# Side-chain requirements of a nanobody against tRNA pseudouridine synthase A

A tyrosine on a β-strand, with two glutamates nearby, marks the site that this nanobody addresses on tRNA pseudouridine synthase A from Parvibaculum lavamentivorans. All structures and effects on binding described here are computed, not measured.

Target sequence: MPRYKLTIEYDGSPFVGWQAQTNGRSVQQVLEEGIKGFCGQELKIFGAGRTDAGVHALGQVAHVDFETPVAPDTLRDAVNAHMRPHPVAIVEAEEVPDSFEARFSAVKRHYMYRIVNRRAPLTLDRGQAWLVHKTLDADAMHDAAQALVGNHDFTTFRSVQCQAKSPVKTVDEISVSRYADEIEIVCRARSFLHNQVRSFVGTLKMVGDGSWTRRKVEKALAAKDRAACGPVAPPDGLYLLQVDYE

Starting nanobody: EVQLLESGGGEVQPGGSLRLSCAASGFTFDVSFMSWYRQAPGKQREWVSVITNRGRTRYAESVKGRFTISRDNAKNTLYLQMSSLRAEDTAVYYCAKNRLGSGGREGSSVNYWGQGTLVTVKP

Co-folded model of the target and the binder:
Amino acid sequence: MPRYKLTIEYDGSPFVGWQAQTNGRSVQQVLEEGIKGFCGQELKIFGAGRTDAGVHALGQVAHVDFETPVAPDTLRDAVNAHMRPHPVAIVEAEEVPDSFEARFSAVKRHYMYRIVNRRAPLTLDRGQAWLVHKTLDADAMHDAAQALVGNHDFTTFRSVQCQAKSPVKTVDEISVSRYADEIEIVCRARSFLHNQVRSFVGTLKMVGDGSWTRRKVEKALAAKDRAACGPVAPPDGLYLLQVDYE
Amino acid sequence: EVQLLESGGGEVQPGGSLRLSCAASGFTFDVSFMSWYRQAPGKQREWVSVITNRGRTRYAESVKGRFTISRDNAKNTLYLQMSSLRAEDTAVYYCAKNRLGSGGREGSSVNYWGQGTLVTVKP
């Protein structure tokens, strides 16, 4: 059966998350419905990472097996047509070897978190960024973020619902950049624990507003206790940017 | 500090070619969408092209087939290869960083601008 790698963009606002569930509409469900609309078959797709309710993607990856060959551009265009008006789009499709597996073949995941740092309410960006009124020091946030880079026990930064066997992860990079009223936080690792990136952002926001120091971030990491974490950042600002396979 | 430094502008005859470069620093270039804009004298700044973090490209209709945007993530550099230049291509060309999360759409998606480099196509 020919296998296809799909690169997928979505606005997560209206969805209960990536994964199909009985309690609302998911991104996976919309994709599988679009595929059924195109080819008439109920084909299962397999994603590289589960994004929570309200979390967005510019570059989620999934794979799907078709019974017969399909031109990749035809697959993309036809499935997209069947998914309207849902804010989900296949931006690329390519045929891949059957050894490709979207989740387990992945070697790096890149997330971005978007903060709008201003007093005025969001208008065009509602649901797409975290509005923070108090002035944030992005350089202090970037400096403190370096305490979270590397191999650590991230018990402090994982959700109660996290199903990972080990809280030990290697974070390859965290960077914080400011552009006028906007702050972009980029996190890179092979994989993350549930809520790990949003927990990082919430903690770094406390540094940015002057409530915490880098030393307090270090102590929170060392505590290995979720109660030591800063508040979890809302899903509104989180984007799965890119998944690397090489 | 974020910087975008354009180079490669100059004078060229109609039908000629130029290659613009933009050296980027102070942000995560490889995951950013990057754009070229231009502004002719007395006109509004207009979008020319965008390249995504994954290398997908889009072009304004006026330059499609003549201009090629590219990037070198190892050198943190954005390029614009311009061919078959016309008098109406005379403008200051700006390197621009797009806001992540905006999809690289025209106009409001830019959150940092370079200083610009002048391209003049002689009559």
């Amino acid at each position: 059966m020919p296998r296809y790698k799909l690169t997928i963009e979505y606005d997560g606002s209206p969805f209960v998350g990536w994964q199909a569930q009985t309690n609302g509409r998911s991104v996976q469900q919309v994709l599988e419905e679009g595929i059924k609309g195109f080819c008439g078959q109920e084909l299962k797709i397999f994603g590289a990472g589960r994004t929570d309710a309200g979390v967005h993607a510019l570059g989620q990856v999934a794979h799907v097996d078709f019974e017969t060959p399909v031109a990749p551009d035809t697959l993309r265009d036809a499935v997209n047509a069947h998914m309207r008006p849902h804010p989900v789009a296949i931006v690329e499709a390519e045929e891949v070897p059957d050894s490709f597996e979207a989740r387990f073949s992945a070697v790096k995941r890149h997330y971005m978190y978007r903060i709008v740092n201003r007093r005025a309410p969001l208008t065009l960006d509602r649901g797409q960024a975290w509005l923070v009124h108090k002035t944030l020091d992005a350089d202090a946030m970037h400096d403190a973020a370096q305490a979270l880079v590397g191999n650590h026990d991230f018990t402090t930064f994982r959700s109660v619902q996290c199903q990972a066997k080990s809280p030990v992860k290697t974070v390859d990079e965290i960077s914080v950049s400011r552009y006028a009223d906007e702050i972009e936080i980029v996190c890179r690792a092979r994989s993350f624990l549930h809520n790990q990136v949003r927990s990082f952002v919430g903690t770094l926001k406390m540094v940015g507003d002057g409530s915490w120091t880098r030393r307090k971030v270090e102590k929170a990491l060392a505590a290995k206790d979720r109660a030591a974490c800063g508040p979890v950042a809302p899903p509104d600002g989180l984007y799965l940017l890119q998944v690397d396979y090489e | 500090e974020v910087q975008l430094l354009e180079s490669g502008g100059g004078e060229v005859q109609p039908g000629g070619s130029l290659r613009l470069s933009c050296a980027a620093s102070g942000f995560t270039f490889d995951v950013s969408f990057m754009s070229w804009y231009r502004q002719a004298p007395g006109k509004q700044r207009e979008w020319v092209s965008v390249i995504t973090n994954r290398g997908r490209t889009r072009y304004a209709e006026s330059v499609k087939g003549r201009f090629t945007i590219s990037r070198d993530n190892a050198k943190n550099t954005l390029y614009l290869q311009m061919s078959s230049l016309r008098a109406e291509d005379t403008a200051v060309y700006y390197c621009a960083k797009n806001r992540l999360g905006s999809g690289g759409r025209e106009g409001s998606s830019v959150n940092y601008w370079g200083q610009g480099t002048l391209v003049t196509v002689k009559p």

Numbering is sequential along each chain and follows no antibody scheme. The tyrosine, target Y179, initially lies against binder V2, K97 and N111, while CDR1 and CDR2 reach other strands. Each round makes substitutions in the baseline, the best nanobody so far.

## 1. Positions 28, 30 and 31

This round changes CDR1: T to L at position 28, D to Y at 30 and V to K at 31. The original residues respectively touch target V186, pair with target R188, and rest on target H110 and L241. The combination is predicted to strongly disfavor complex formation.

No reliable pose emerges. Losing a salt bridge and placing charge on a partly nonpolar patch are both plausible causes.

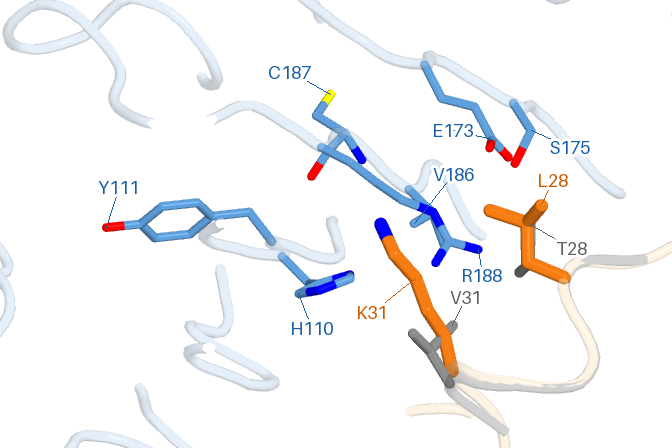
V to K at 31 and T to L at 28, overlaid on the earlier pose near target H110, V186 and R188, with old side chains gray, new ones orange and target residues blue. In every panel, a dashed line is a polar contact in that particular model; some don't hold up in repeat predictions, and the text doesn't count them.

## 2. Positions 30, 56 and 99

The substitutions are D to G at position 30, R to Q at 56 and R to W at 99. Binder D30 and R99 form salt bridges with target R188 and E182, and binder R56 touches target E92. The mutant is expected to bind far less avidly than the baseline.

It cannot be placed with confidence, perhaps because two charge pairs disappear together.

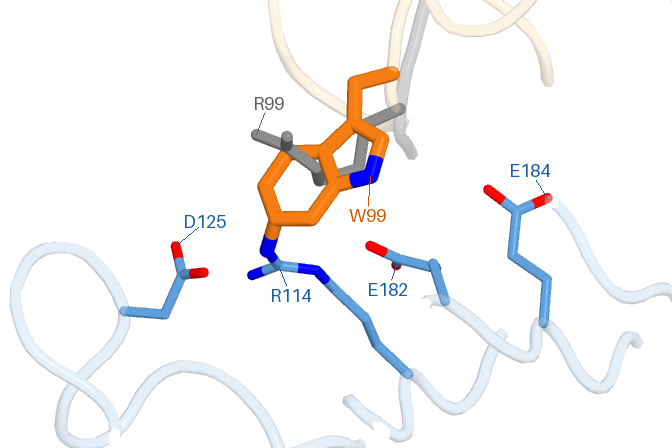
R to W at 99, near target R114, E182 and E184.

## 3. Position 28

The single substitution is T to P at position 28, where threonine contacts target V186. Introduced into the baseline, it produces a predicted gain in binding and is carried forward.

Proline keeps that contact, and binder R54 now meets target T7. The ring may restrain CDR1 in a shape that suits the strand.

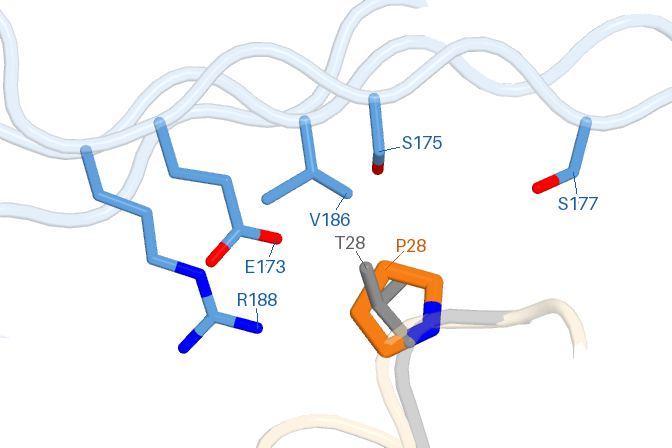
T to P at 28, near target S175 and V186.

## 4. Positions 54 and 111

R to L at position 54 accompanies N to H at 111. The arginine touches target T7, while the asparagine lies on target Y179 and hydrogen-bonds to target E184. As modelled, the pair favors complex formation, and both join the baseline.

Binder L54 settles against target Q242. Binder H111 retains target Y179 and hydrogen-bonds to both target E182 and E184. Elsewhere, binder V31, F33 and N53 gain contacts with target V186, L58 and the L241 backbone respectively, while binder L100 loses a backbone hydrogen bond to target E184. Histidine, with two ring nitrogens, seems suited to bridging the glutamates, although neither substitution is tested alone.

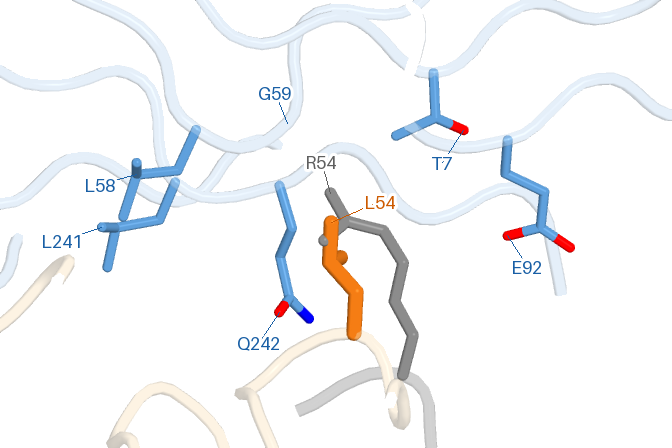
R to L at 54, near target T7, E92 and Q242.

## 5. Position 100

L to P at position 100 replaces a CDR3 leucine that contacts target L58, M112, Y239 and L241. The mutant is expected to bind about as well as the baseline, which keeps its leucine.

Proline reaches only target M112, and binder F33 and N53 lose their recently gained contacts. The contacts do not explain why this costs so little.

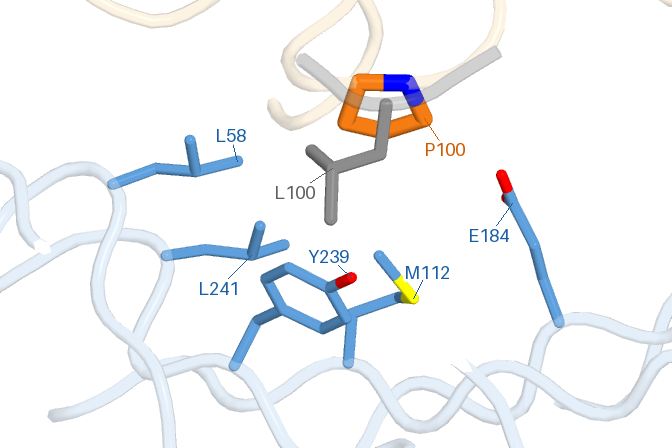
L to P at 100, among target L58, M112, Y239 and L241.

## 6. Positions 33 and 54

F to W at position 33 and L to V at 54 alter residues resting on target L58 and Q242, respectively. Introduced into the baseline, they produce a computed loss in binding.

Tryptophan finds no stable partner, and valine only grazes target Q242. The first may be too bulky, or the second too short.

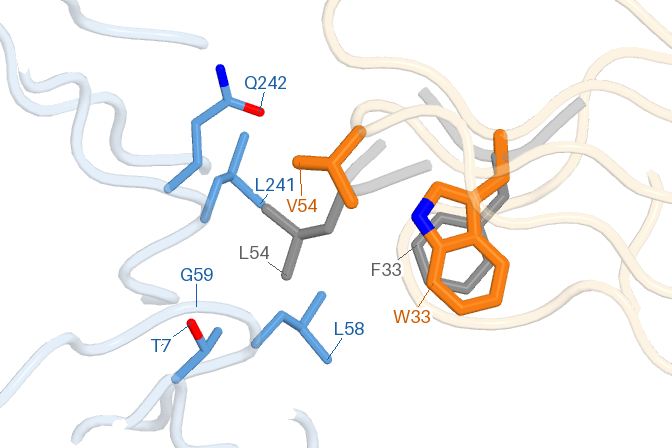
L to V at 54 and F to W at 33, near target L58 and Q242.

## 7. Positions 30 and 53

This round combines D to Y at position 30 with N to D at 53. Binder D30 pairs with target R188, and binder N53 hydrogen-bonds to target Q242 and the L241 backbone. The substitutions are predicted to weigh heavily against complex formation.

The pose becomes uncertain. The salt bridge cannot survive, and aspartate lacks the hydrogen-bond donor of asparagine, so either change could be responsible.

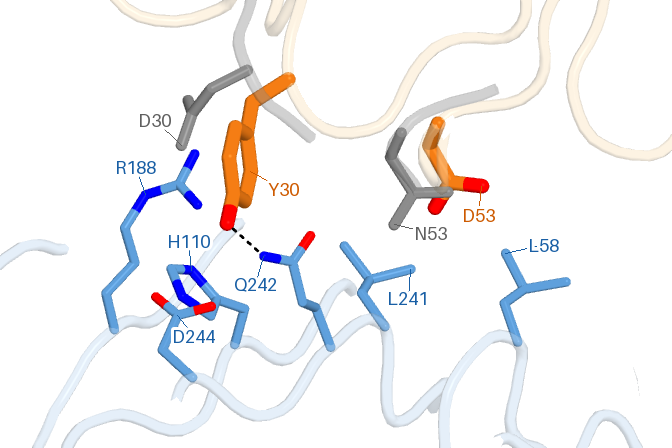
D to Y at 30 and N to D at 53, near target R188, L241 and Q242.

## 8. Positions 27, 53 and 97

The substitutions are F to T at position 27, N to Q at 53 and K to Y at 97. Binder F27 brushes target S177 and Y179, and binder N53 bonds to target L241 and Q242. Binder K97 lies along target Y179 and pairs with target E184. The mutant is expected to bind much less avidly than the baseline.

No dependable structure results. Glutamine may overreach the backbone partner, and tyrosine cannot replace the lysine's charge.

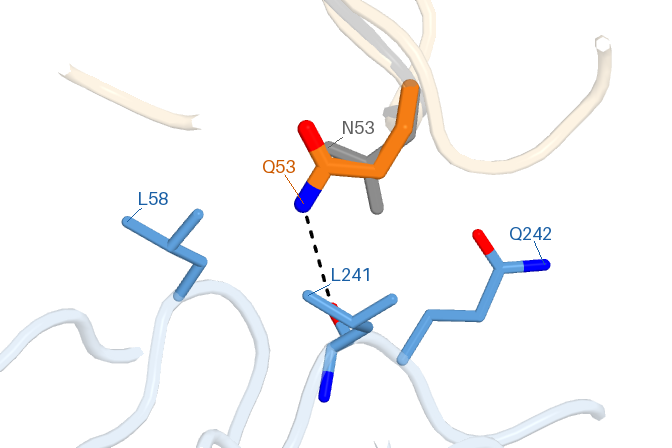
N to Q at 53, near target L58, L241 and Q242.

## 9. Positions 55, 105 and 109

G to D at position 55, R to P at 105 and S to G at 109 affect loop residues with no persistent target contact. Introduced into the baseline, they produce a predicted gain in binding, and all three are retained.

The new residues also lack steady partners, and binder N53 loses its hydrogen bond to target Q242. Contacts therefore do not explain the gain, which might reflect loop conformation or overall charge.

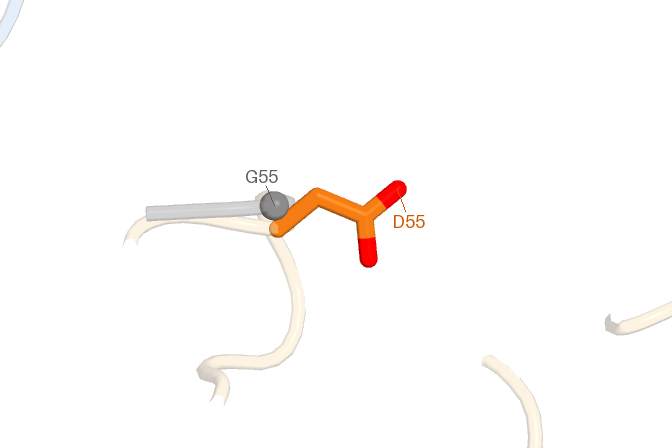
G to D at 55, with no target residue close enough to be drawn.

## 10. Position 28

P to I at position 28 replaces the proline resting on target V186. The substitution is computed to disfavor complex formation.

Isoleucine touches both target V186 and S175, so additional contact is not sufficient. That proline outperforms both threonine and isoleucine suggests that backbone restraint matters more here.

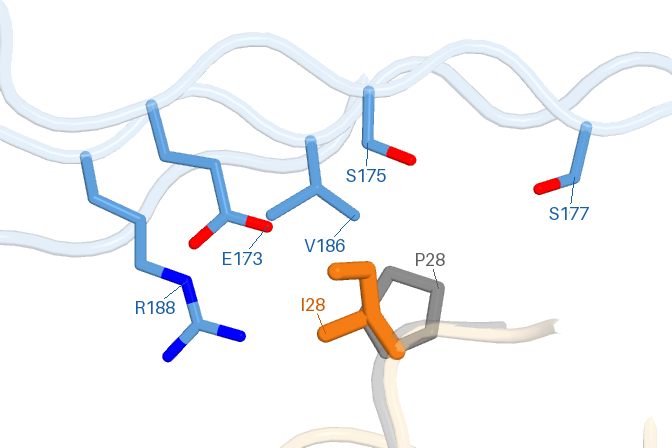
P to I at 28, near target S175 and V186.

## 11. Positions 33, 56 and 97

This round makes F to Y at position 33, R to Y at 56 and K to Q at 97. The outgoing residues respectively touch target L58, hydrogen-bond to the target V91 backbone, and pair with target E184. The mutant is expected to bind far more weakly than the baseline.

Binder Y33 scarcely reaches target L58, and binder Y56 lies on target V91 and E92 without the backbone bond. Binder Q97 hydrogen-bonds to target Y179. Binder N53 regains target Q242, while binder H111 loses its bond to target E182. Removing a positive charge beside the glutamates probably contributes to the loss.

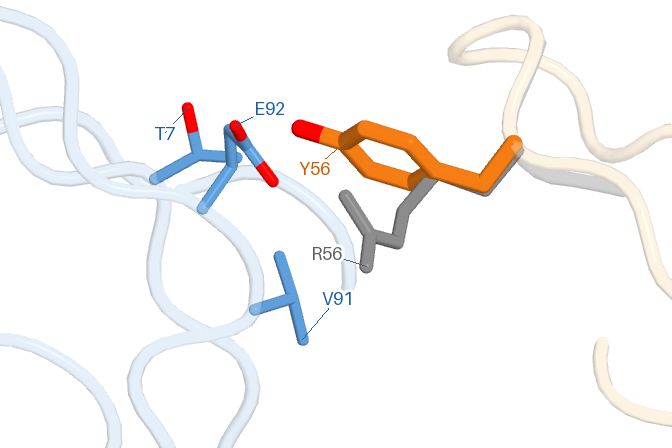
R to Y at 56, near target T7, V91 and E92.

## 12. Positions 33, 97 and 99

F to Y at position 33 is joined by K to D at 97 and R to K at 99. Binder F33 touches target L58, while binder K97 and R99 pair with target E184 and E182, the arginine also lying against like-charged target R114. Introduced into the baseline, the set produces a large predicted loss in binding.

The complex has no trustworthy pose. Repulsion between the new aspartate and target E184 is a reasonable, untested explanation.

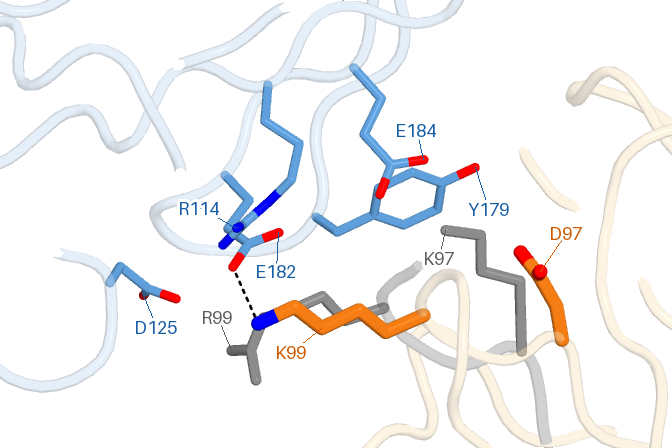
R to K at 99 and K to D at 97, near target R114, Y179, E182 and E184.

## 13. Positions 54, 107 and 111

The substitutions are L to N at position 54, G to D at 107 and H to N at 111. The leucine contacts target G59 and Q242, the glycine has no steady partner, and the histidine engages target Y179, E182 and E184. Together the changes are predicted to strongly disfavor complex formation.

Binder N54 only skims target Q242, binder D107 finds no partner, and binder N111 loses target E182, although binder N53 again bonds to target Q242. As in round 4, leucine, histidine or both appear valuable.

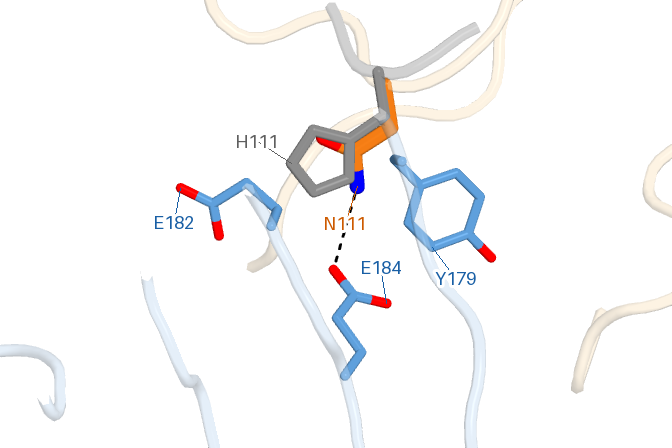
H to N at 111, beside target Y179, E182 and E184.

## 14. Positions 31, 53 and 99

This round makes V to N at position 31, N to H at 53 and R to Y at 99. The valine sits among target H110, V186, R188 and L241, the asparagine bonds to the target L241 backbone, and the arginine pairs with target E182. The mutant is expected to bind far less avidly than the baseline.

Its placement is unresolved. Nonpolar packing, a hydrogen bond and a salt bridge may all be disturbed at once.

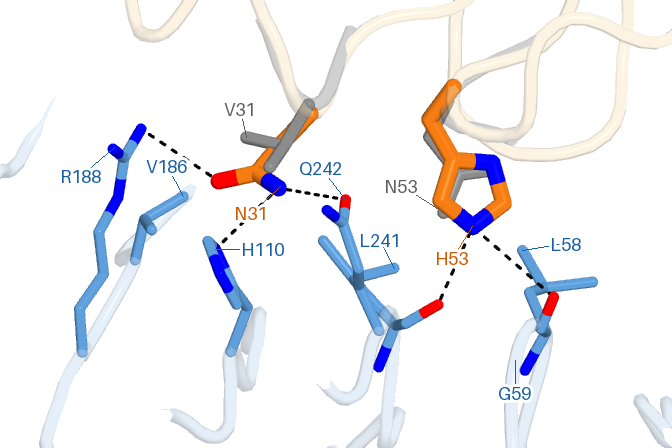
V to N at 31 and N to H at 53, near target H110, V186, L241 and Q242.

## 15. Positions 56 and 97

R to Y at position 56 is paired with K to R at 97. Binder R56 bonds to the target V91 backbone, and binder K97 engages target Y179 and E184. Introduced into the baseline, the pair produces a large computed loss in binding.

Binder R97 preserves both contacts, while binder Y56 exchanges the backbone bond for one to target E92. The tyrosine, shared with round 11, is suspect, but a poor fit of the larger arginine cannot be excluded.

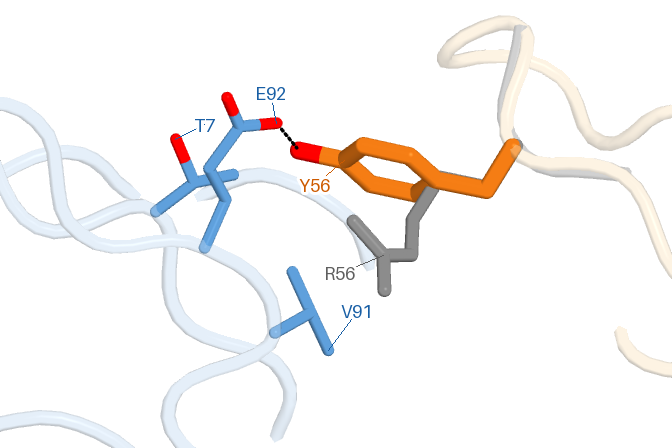
R to Y at 56, beside target V91 and E92.

## The resulting design and what the target favors

The best design is that of round 9, which carries P28, L54, D55, P105, G109 and H111. Its interface is modelled with confidence, and its predicted binding is far better than that of the starting nanobody.

Final sequence: EVQLLESGGGEVQPGGSLRLSCAASGFPFDVSFMSWYRQAPGKQREWVSVITNLDRTRYAESVKGRFTISRDNAKNTLYLQMSSLRAEDTAVYYCAKNRLGSGGPEGSGVHYWGQGTLVTVKP

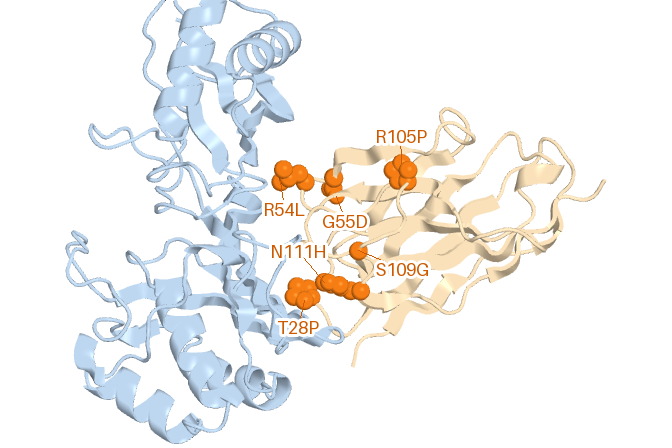
The final complex, with the target pale blue, the binder pale orange and side chains that differ from the start as orange spheres.

Around target Y179, E182 and E184, the predictions favor positive charges and hydrogen-bond donors, supplied by binder K97, R99 and H111. In CDR1 they favor proline at 28 against target V186, an acid at 30 for target R188, a small nonpolar residue at 31, and phenylalanine at 33 against target L58. In CDR2 they favor N53 and R56 as donors to the target backbone, with leucine at 54 reaching target G59 and Q242. Binder position 100 tolerates proline, and binder D55, P105 and G109 help as a group without steady contact.

The predictions argue against removing the salt bridges, making binder positions 31 or 54 polar, replacing binder N53, or placing tyrosine at 56. Only positions 28 and 100 are varied alone, so the other preferences remain inferences from combined substitutions.